A tryptophan sits on one helix of the target, a GntR-family DNA-binding transcriptional regulator from Pseudomonadota, at the edge of a site that mixes hydrophobic and charged side chains. The binder is a helical minibinder of 64 residues. None of these designs has been made or tested; all structures and binding outcomes are computed predictions.

Target sequence: MQSLAAKLDLTAQAHQAIRDAIMAMDLAPGTPLAQEDLAERLGVSRQPVSHALVLLRREGLVVDRGRKGQMVAPIDPDRLLALYQVRGAIDRLAARLATTRLDMSDTPSKRFQRLIKDGWDACTSGEIDALVKADLAFHQAIHALSGNDEIERTAAGFWPHMVRSMRVVLEDSKGHGAIWREHEEIAEAILSGDPVKAGHLAADHAERTGELTHQRLSRP

Starting binder: MSRDDRARRRREAEENVARSLERAQKVLDDARRNNGGRLSRGDIRALDFLGFIAERGLEEIARR

This is the structural model for those sequences.
Amino acid sequence: MQSLAAKLDLTAQAHQAIRDAIMAMDLAPGTPLAQEDLAERLGVSRQPVSHALVLLRREGLVVDRGRKGQMVAPIDPDRLLALYQVRGAIDRLAARLATTRLDMSDTPSKRFQRLIKDGWDACTSGEIDALVKADLAFHQAIHALSGNDEIERTAAGFWPHMVRSMRVVLEDSKGHGAIWREHEEIAEAILSGDPVKAGHLAADHAERTGELTHQRLSRP
Amino acid sequence: MSRDDRARRRREAEENVARSLERAQKVLDDARRNNGGRLSRGDIRALDFLGFIAERGLEEIARR
Repeated sequence: MQSLAAKLDLTAQAHQAIRDAIMAMDLAPGTPLAQEDLAERLGVSRQPVSHALVLLRREGLVVDRGRKGQMVAPIDPDRLLALYQVRGAIDRLAARLATTRLDMSDTPSKRFQRLIKDGWDACTSGEIDALVKADLAFHQAIHALSGNDEIERTAAGFWPHMVRSMRVVLEDSKGHGAIWREHEEIAEAILSGDPVKAGHLAADHAERTGELTHQRLSRP
Repeated sequence: MSRDDRARRRREAEENVARSLERAQKVLDDARRNNGGRLSRGDIRALDFLGFIAERGLEEIARR
């Protein structure tokens, strides 16, 4: 009796809610995910939850452990490093395209200034949520300016893994200023109209961040 | 904020202003060398951004 459109809406809502909880670390890596418990928490039947968990498994955020059932995927430092290598290639292309498309107005300059200001404010506050939000906003702005929607679509697959790991790494780190100086260099290269340099700096930043993150997550 | 934190932030701000001015001078020198002194739109955008960075550094230096 429930329409197909209404059913897909509940699945999408369950998917978003569970995904957000995983990214925020409200559902920690390794947490068992019982469909009945999630359905009760979300106020829906088990079927939308079951479908949402299929989507989350495709995204690598949930793993099936056979007889142990499903759980939030552990943070895998080696897989995360591999994802940062892919991001490096994506960010190289995104920065080059964003730079090539900048012919049109002063709006990108004002947007980069706001993004950089928000980053400095987050560094001053030291609040993890602000740091994560500012970092994500900076890189997503470059993806959006690239004009290539497939970059944003591809990045949607790796952002949850990177956001989760950032929350772990940032609790133990004081290197926020150095990260934001790198963002300033990328922004300057884009604004100056140098696509090759912008791409190089963006890729190097992603690769360096991946190596540092791997090092931090691999310590005993 | 501790006295040591304020001193560190001031030194960092001074370094950022200096770096921005050095970068801006390089933009101007490159334009003179390669473009007869004419600034491209990219040069103007870069100088505007570097000015923004420098202004933030100067605000921090002036802070009590």

At the start, the binder's second helix supplies most of the contacts. Its Phe49 lies among target Ile116, Glu184, Ala187, Glu188 and Leu191, while its Phe52, Ile53 and Arg56 meet the target's tryptophan, Trp120. Each trial mutates the baseline, meaning the best design so far.

## Trial 1: position 49

Mutating binder phenylalanine 49 to methionine places the design below the baseline in predicted binding. Methionine keeps target Leu191 and reaches Phe112 and Gln113, but gives up Ile116, Glu184, Ala187 and Glu188. Binder Ile53 also leaves target Trp120. A flexible chain probably fills this pocket less well than a flat ring, and Phe49 stays.

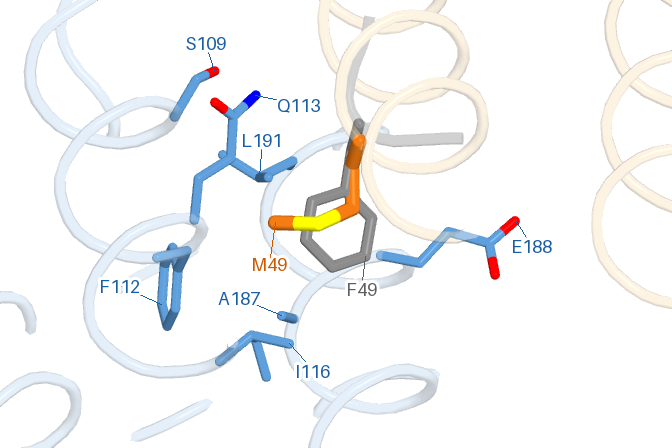
Phenylalanine 49 to methionine, with the old side chain gray, the new one orange and target residues, including Phe112, Ile116 and Leu191, blue. These views use one predicted model apiece and draw its polar contacts as dashes; the text goes by what most predictions agree on, which may be fewer bonds.

## Trial 2: positions 23 and 45

The mutations here are binder arginine 23 to asparagine and arginine 45 to lysine, and the result is predicted to bind far more loosely than the baseline. Arg23 forms a salt bridge with target Glu188, while Arg45 rests against target Leu102 and Leu191 and hydrogen-bonds to the latter's backbone. The variant cannot be placed reliably, so its contacts are unknown. Asparagine lacks the charge and lysine has fewer hydrogen-bonding options, so either could be responsible. Both arginines stay.

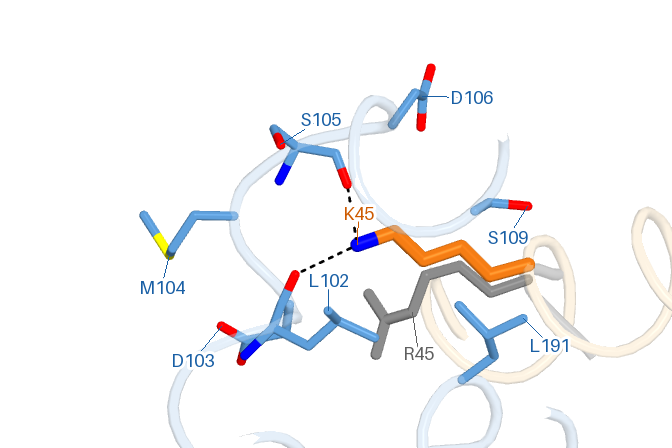
Arginine 45 to lysine, with target Leu102, Met104 and Leu191.

## Trial 3: positions 41 and 52

With binder arginine 41 to threonine and phenylalanine 52 to tryptophan, predicted binding weakens. Thr41 touches target Met104, where the arginine has no lasting contact. Trp52 keeps target Gln113 and Ile116 but trades Trp120 for Lys117, and binder Asp48 loses its hydrogen bond to Gln113. The larger ring may shift the helix, though the effects of the two mutations cannot be separated. Neither is kept.

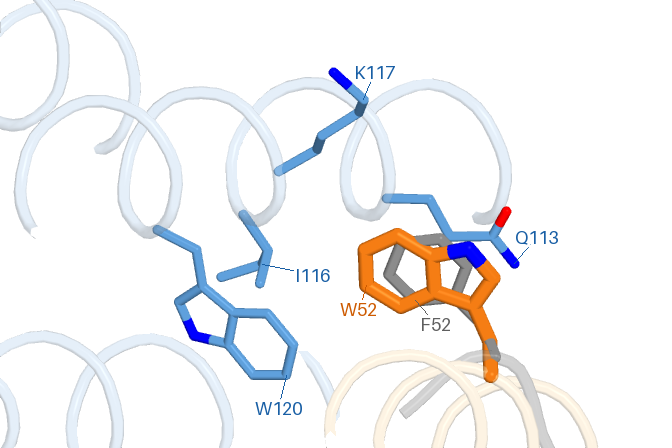
Phenylalanine 52 to tryptophan, with target Gln113, Ile116, Lys117 and Trp120.

## Trial 4: position 46

In simulations of the complex, the variant with binder alanine 46 to aspartate is predicted to bind far less favorably than the baseline. The alanine's methyl group sits against target Ser192, and the variant has no dependable bound arrangement. A likely explanation is that aspartate brings bulk and negative charge into a close-fitting spot near target Glu188. Ala46 is retained.

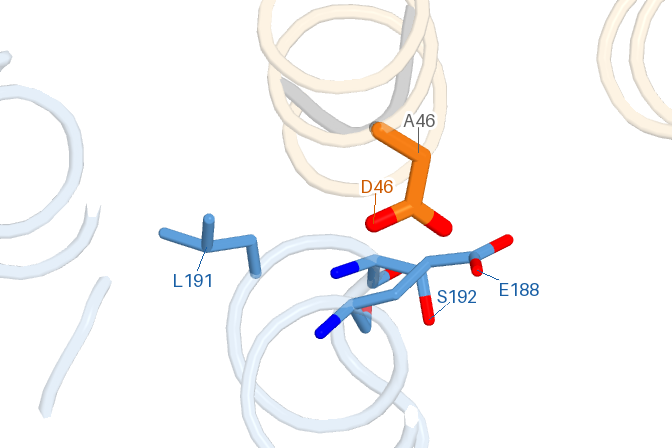
Alanine 46 to aspartate, overlaid on the earlier design's pose, with target Glu188, Leu191 and Ser192.

## Trial 5: position 49

Upon mutation of binder phenylalanine 49 to tryptophan, the complex is expected to form less readily. The indole keeps all the phenylalanine's partners and adds target Phe112 and Gln113. Nearby, however, binder Leu50 leaves target Glu188, binder Ile53 leaves Trp120, and binder Arg56 moves its salt bridge from Asp121 to Glu184. Fitting the larger ring seems to cost packing along the helix, so Phe49 stays.

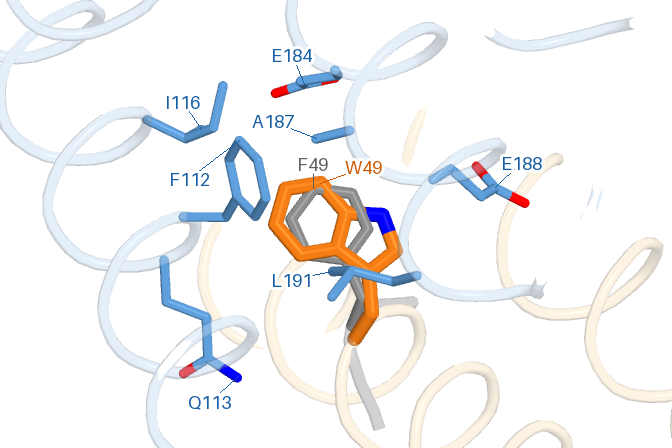
Phenylalanine 49 to tryptophan, with target Phe112, Ile116, Ala187 and Leu191.

## Trial 6: position 52

Binder phenylalanine 52 to asparagine ranks far below the baseline in computed binding. The ring lies across target Gln113, Ile116 and Trp120, whereas the variant settles into no trustworthy position. A short polar amide presumably cannot replace that broad nonpolar surface. The mutation is dropped.

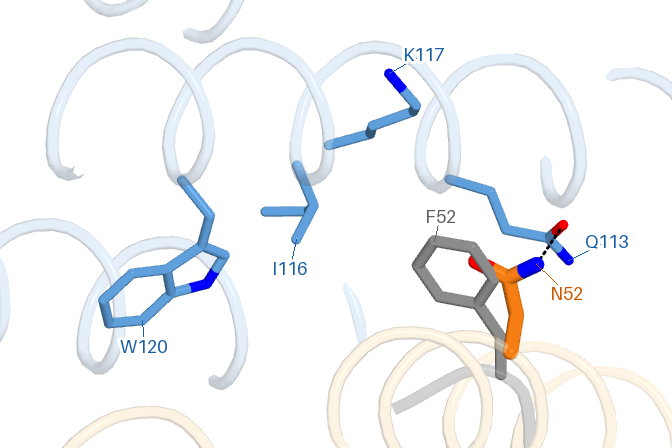
Phenylalanine 52 to asparagine, with target Gln113, Ile116, Lys117 and Trp120.

## Trial 7: positions 57 and 64

This trial evaluates binder glycine 57 to alanine with arginine 64 to phenylalanine, and the result is a tighter predicted binder than the baseline. Neither position holds a steady contact before or after, and binder Ile53 loses target Trp120, so the contacts do not explain the gain. Alanine favors helices more than glycine does and may steady the second helix, but neither mutation is tried alone. Both enter the baseline.

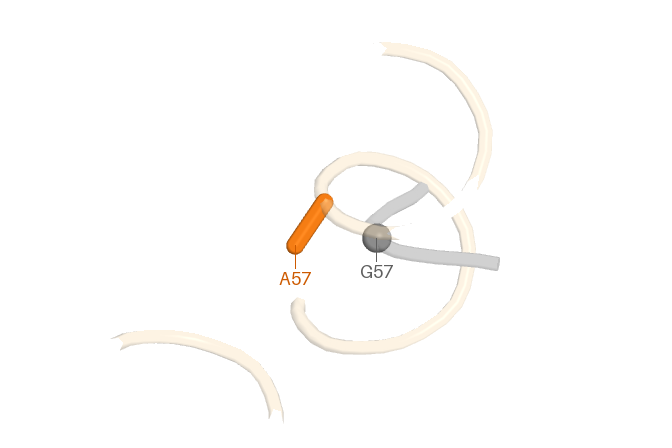
Glycine 57 to alanine, with no target residue near enough to draw.

## Trial 8: position 52

With binder phenylalanine 52 to proline, modelled binding falls steeply. In the current baseline the ring meets target Gln113, Ile116 and Lys117; proline reaches only Gln113. Binder Ala46 also leaves target Ser192, and new contacts elsewhere do not compensate. Proline removes the ring and, lacking a backbone amide hydrogen, probably distorts the helix too. Phe52 stays.

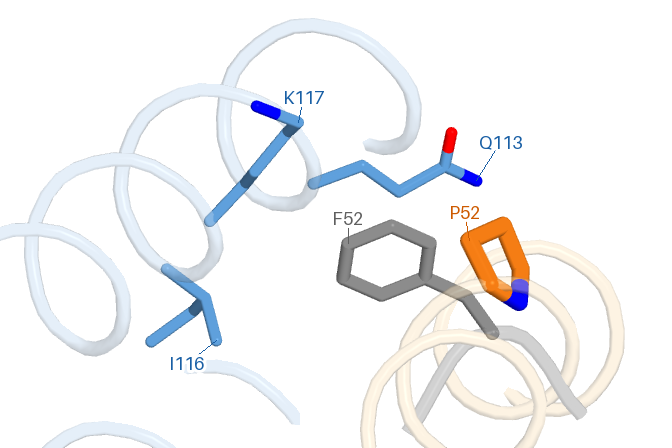
Phenylalanine 52 to proline, with target Gln113, Ile116 and Lys117.

## Trial 9: position 12

In the simulated complex, the variant with binder glutamate 12 to aspartate is predicted to bind about as favorably as the baseline. Both side chains only graze target Arg181, so shortening the chain while keeping its charge plausibly matters little. Binder Arg19 gains a salt bridge to target Glu185, while binder Arg56 approaches the like charge of target Lys117. The baseline is unchanged.

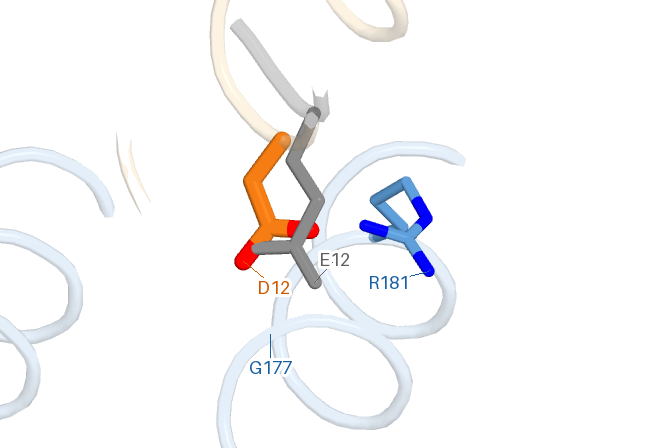
Glutamate 12 to aspartate, with target Gly177 and Arg181.

## Trial 10: position 50

After mutation of binder leucine 50 to phenylalanine, the complex is predicted to form less readily. Both residues lean on target Glu188 and nothing else changes, so the contacts offer no explanation. The rigid ring may simply fit less comfortably there. Leu50 is kept.

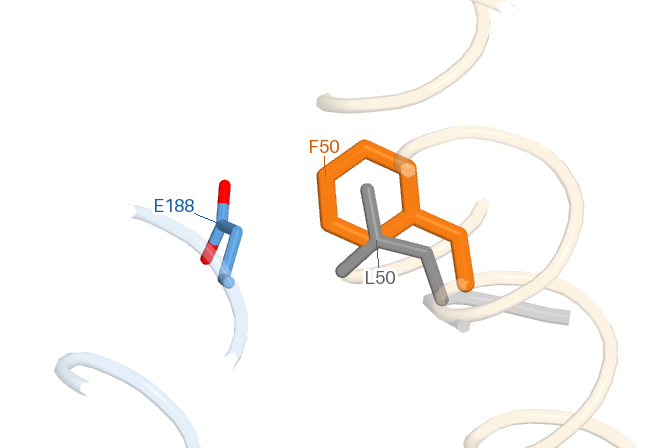
Leucine 50 to phenylalanine, with target Glu188.

## Trial 11: position 49

The prediction for binder phenylalanine 49 to tyrosine places it below the baseline. Tyrosine keeps most of the pocket contacts and adds a hydrogen bond to the backbone of target Glu184, but loses Phe112, which the baseline ring now touches. The new bond may not repay the cost of taking a hydroxyl out of water. Phe49 remains.

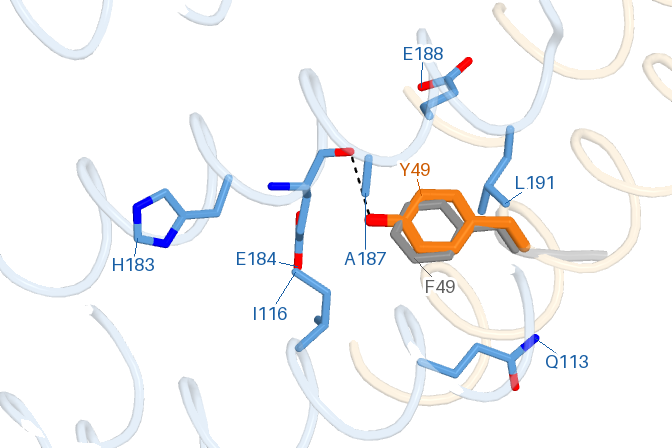
Phenylalanine 49 to tyrosine, with target Ile116, Glu184, Ala187 and Leu191.

## Trial 12: positions 17 and 52

Under evaluation are binder valine 17 to isoleucine and phenylalanine 52 to asparagine, and the variant is expected to bind far more loosely than the baseline. Position 17 has no regular target partner in either form. Asn52 keeps target Gln113 but loses Ile116 and Lys117. Since the same asparagine alone causes a large predicted loss in trial 6, it is the likelier cause here. Neither mutation is carried forward.

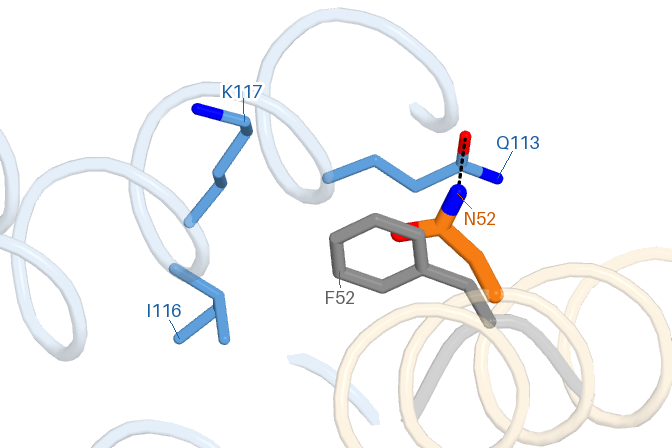
Phenylalanine 52 to asparagine, with target Gln113, Ile116 and Lys117.

## Trial 13: position 9

With binder arginine 9 to leucine, predicted binding improves. The arginine rests on target Thr124, while the leucine makes no consistent contact in this trial, so direct packing does not account for the result. Removing a charge from an arginine-rich stretch may ease repulsion within the first helix. Leu9 joins the baseline.

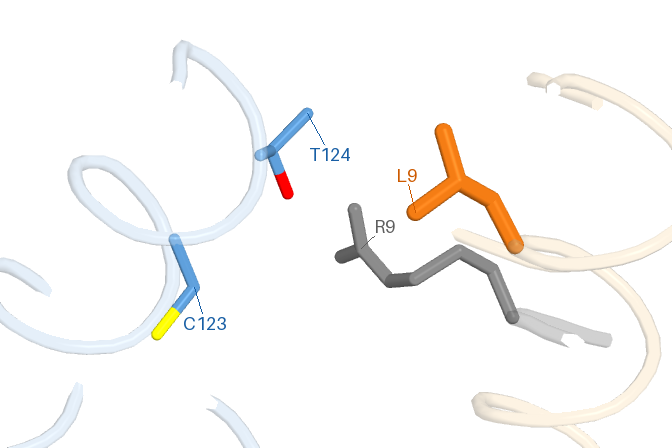
Arginine 9 to leucine, with target Cys123 and Thr124.

## Trial 14: position 55

In simulation, the binder with glutamate 55 to alanine is predicted to bind more favorably than the baseline. Neither residue engages the target steadily, so the contacts leave the cause open. Alanine may support the helix, or the loss of a negative charge may suit a site with several acidic residues. Ala55 is adopted.

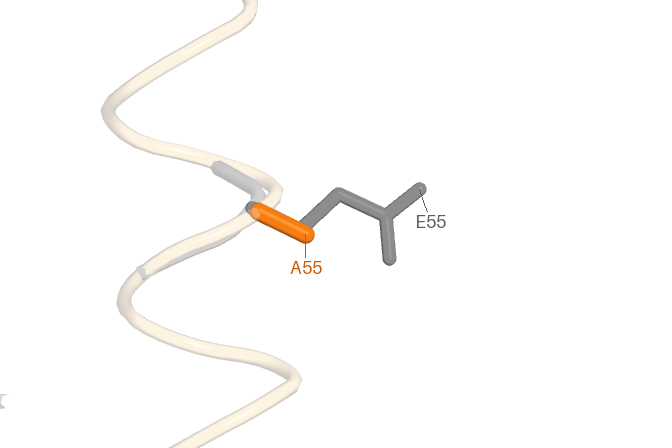
Glutamate 55 to alanine, with no target residue close enough to show.

## Trial 15: position 42

Upon mutation of binder glycine 42 to methionine, the modelled complex forms far less readily. Glycine just brushes target Leu191 and Ser192, whereas methionine presses against Met104 and Ser192. Binder Arg45, Phe49 and Phe52 gain contacts, but binder Arg56 loses target Lys117. The long side chain may push the helix into a less favorable seat despite the added contacts. Gly42 stays.

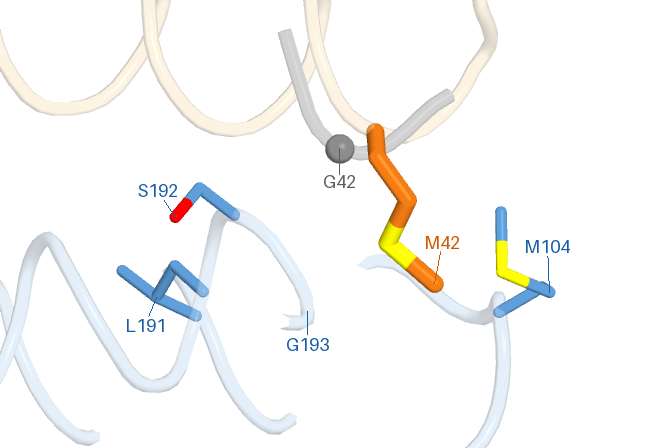
Glycine 42 to methionine, with target Met104, Leu191, Ser192 and Gly193.

## The resulting design

The best design comes from trial 14 and is predicted to bind far better than the start. It carries arginine 9 to leucine, glutamate 55 to alanine, glycine 57 to alanine and arginine 64 to phenylalanine. In its confidently modelled interface, binder Leu9 and Phe64 both touch target Thr124, although neither does so steadily when first introduced.

Final binder: MSRDDRARLRREAEENVARSLERAQKVLDDARRNNGGRLSRGDIRALDFLGFIAARALEEIARF

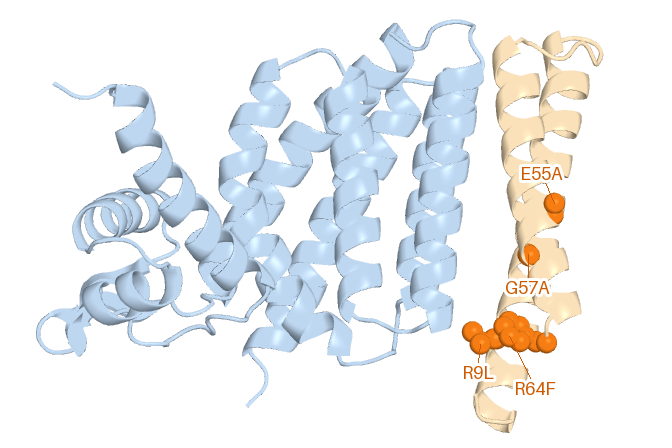
The whole final complex, with the target pale blue, the binder pale orange and side chains that differ from the start as orange spheres.

## What this target wants

The predictions favor a helix presenting two phenylalanines. Binder Phe49 fills the pocket around target Phe112, Ile116, Ala187 and Leu191, where methionine, tryptophan and tyrosine all fare worse. Binder Phe52 lies against target Gln113, with other partners varying between models, and asparagine or proline there brings a large predicted loss.

Around these rings, the models prefer small residues at binder positions 42 and 46, facing target Ser192, and leucine over phenylalanine at 50. They also favor keeping binder Arg23 and Arg45, changed only as a pair, which meet target Glu184 and Glu188 and the Leu191 backbone, respectively. Added bulk or charge at the close-fitting positions is best avoided. The predicted gains all come from outside this core, where alanine or hydrophobic residues replace glycine or charged ones.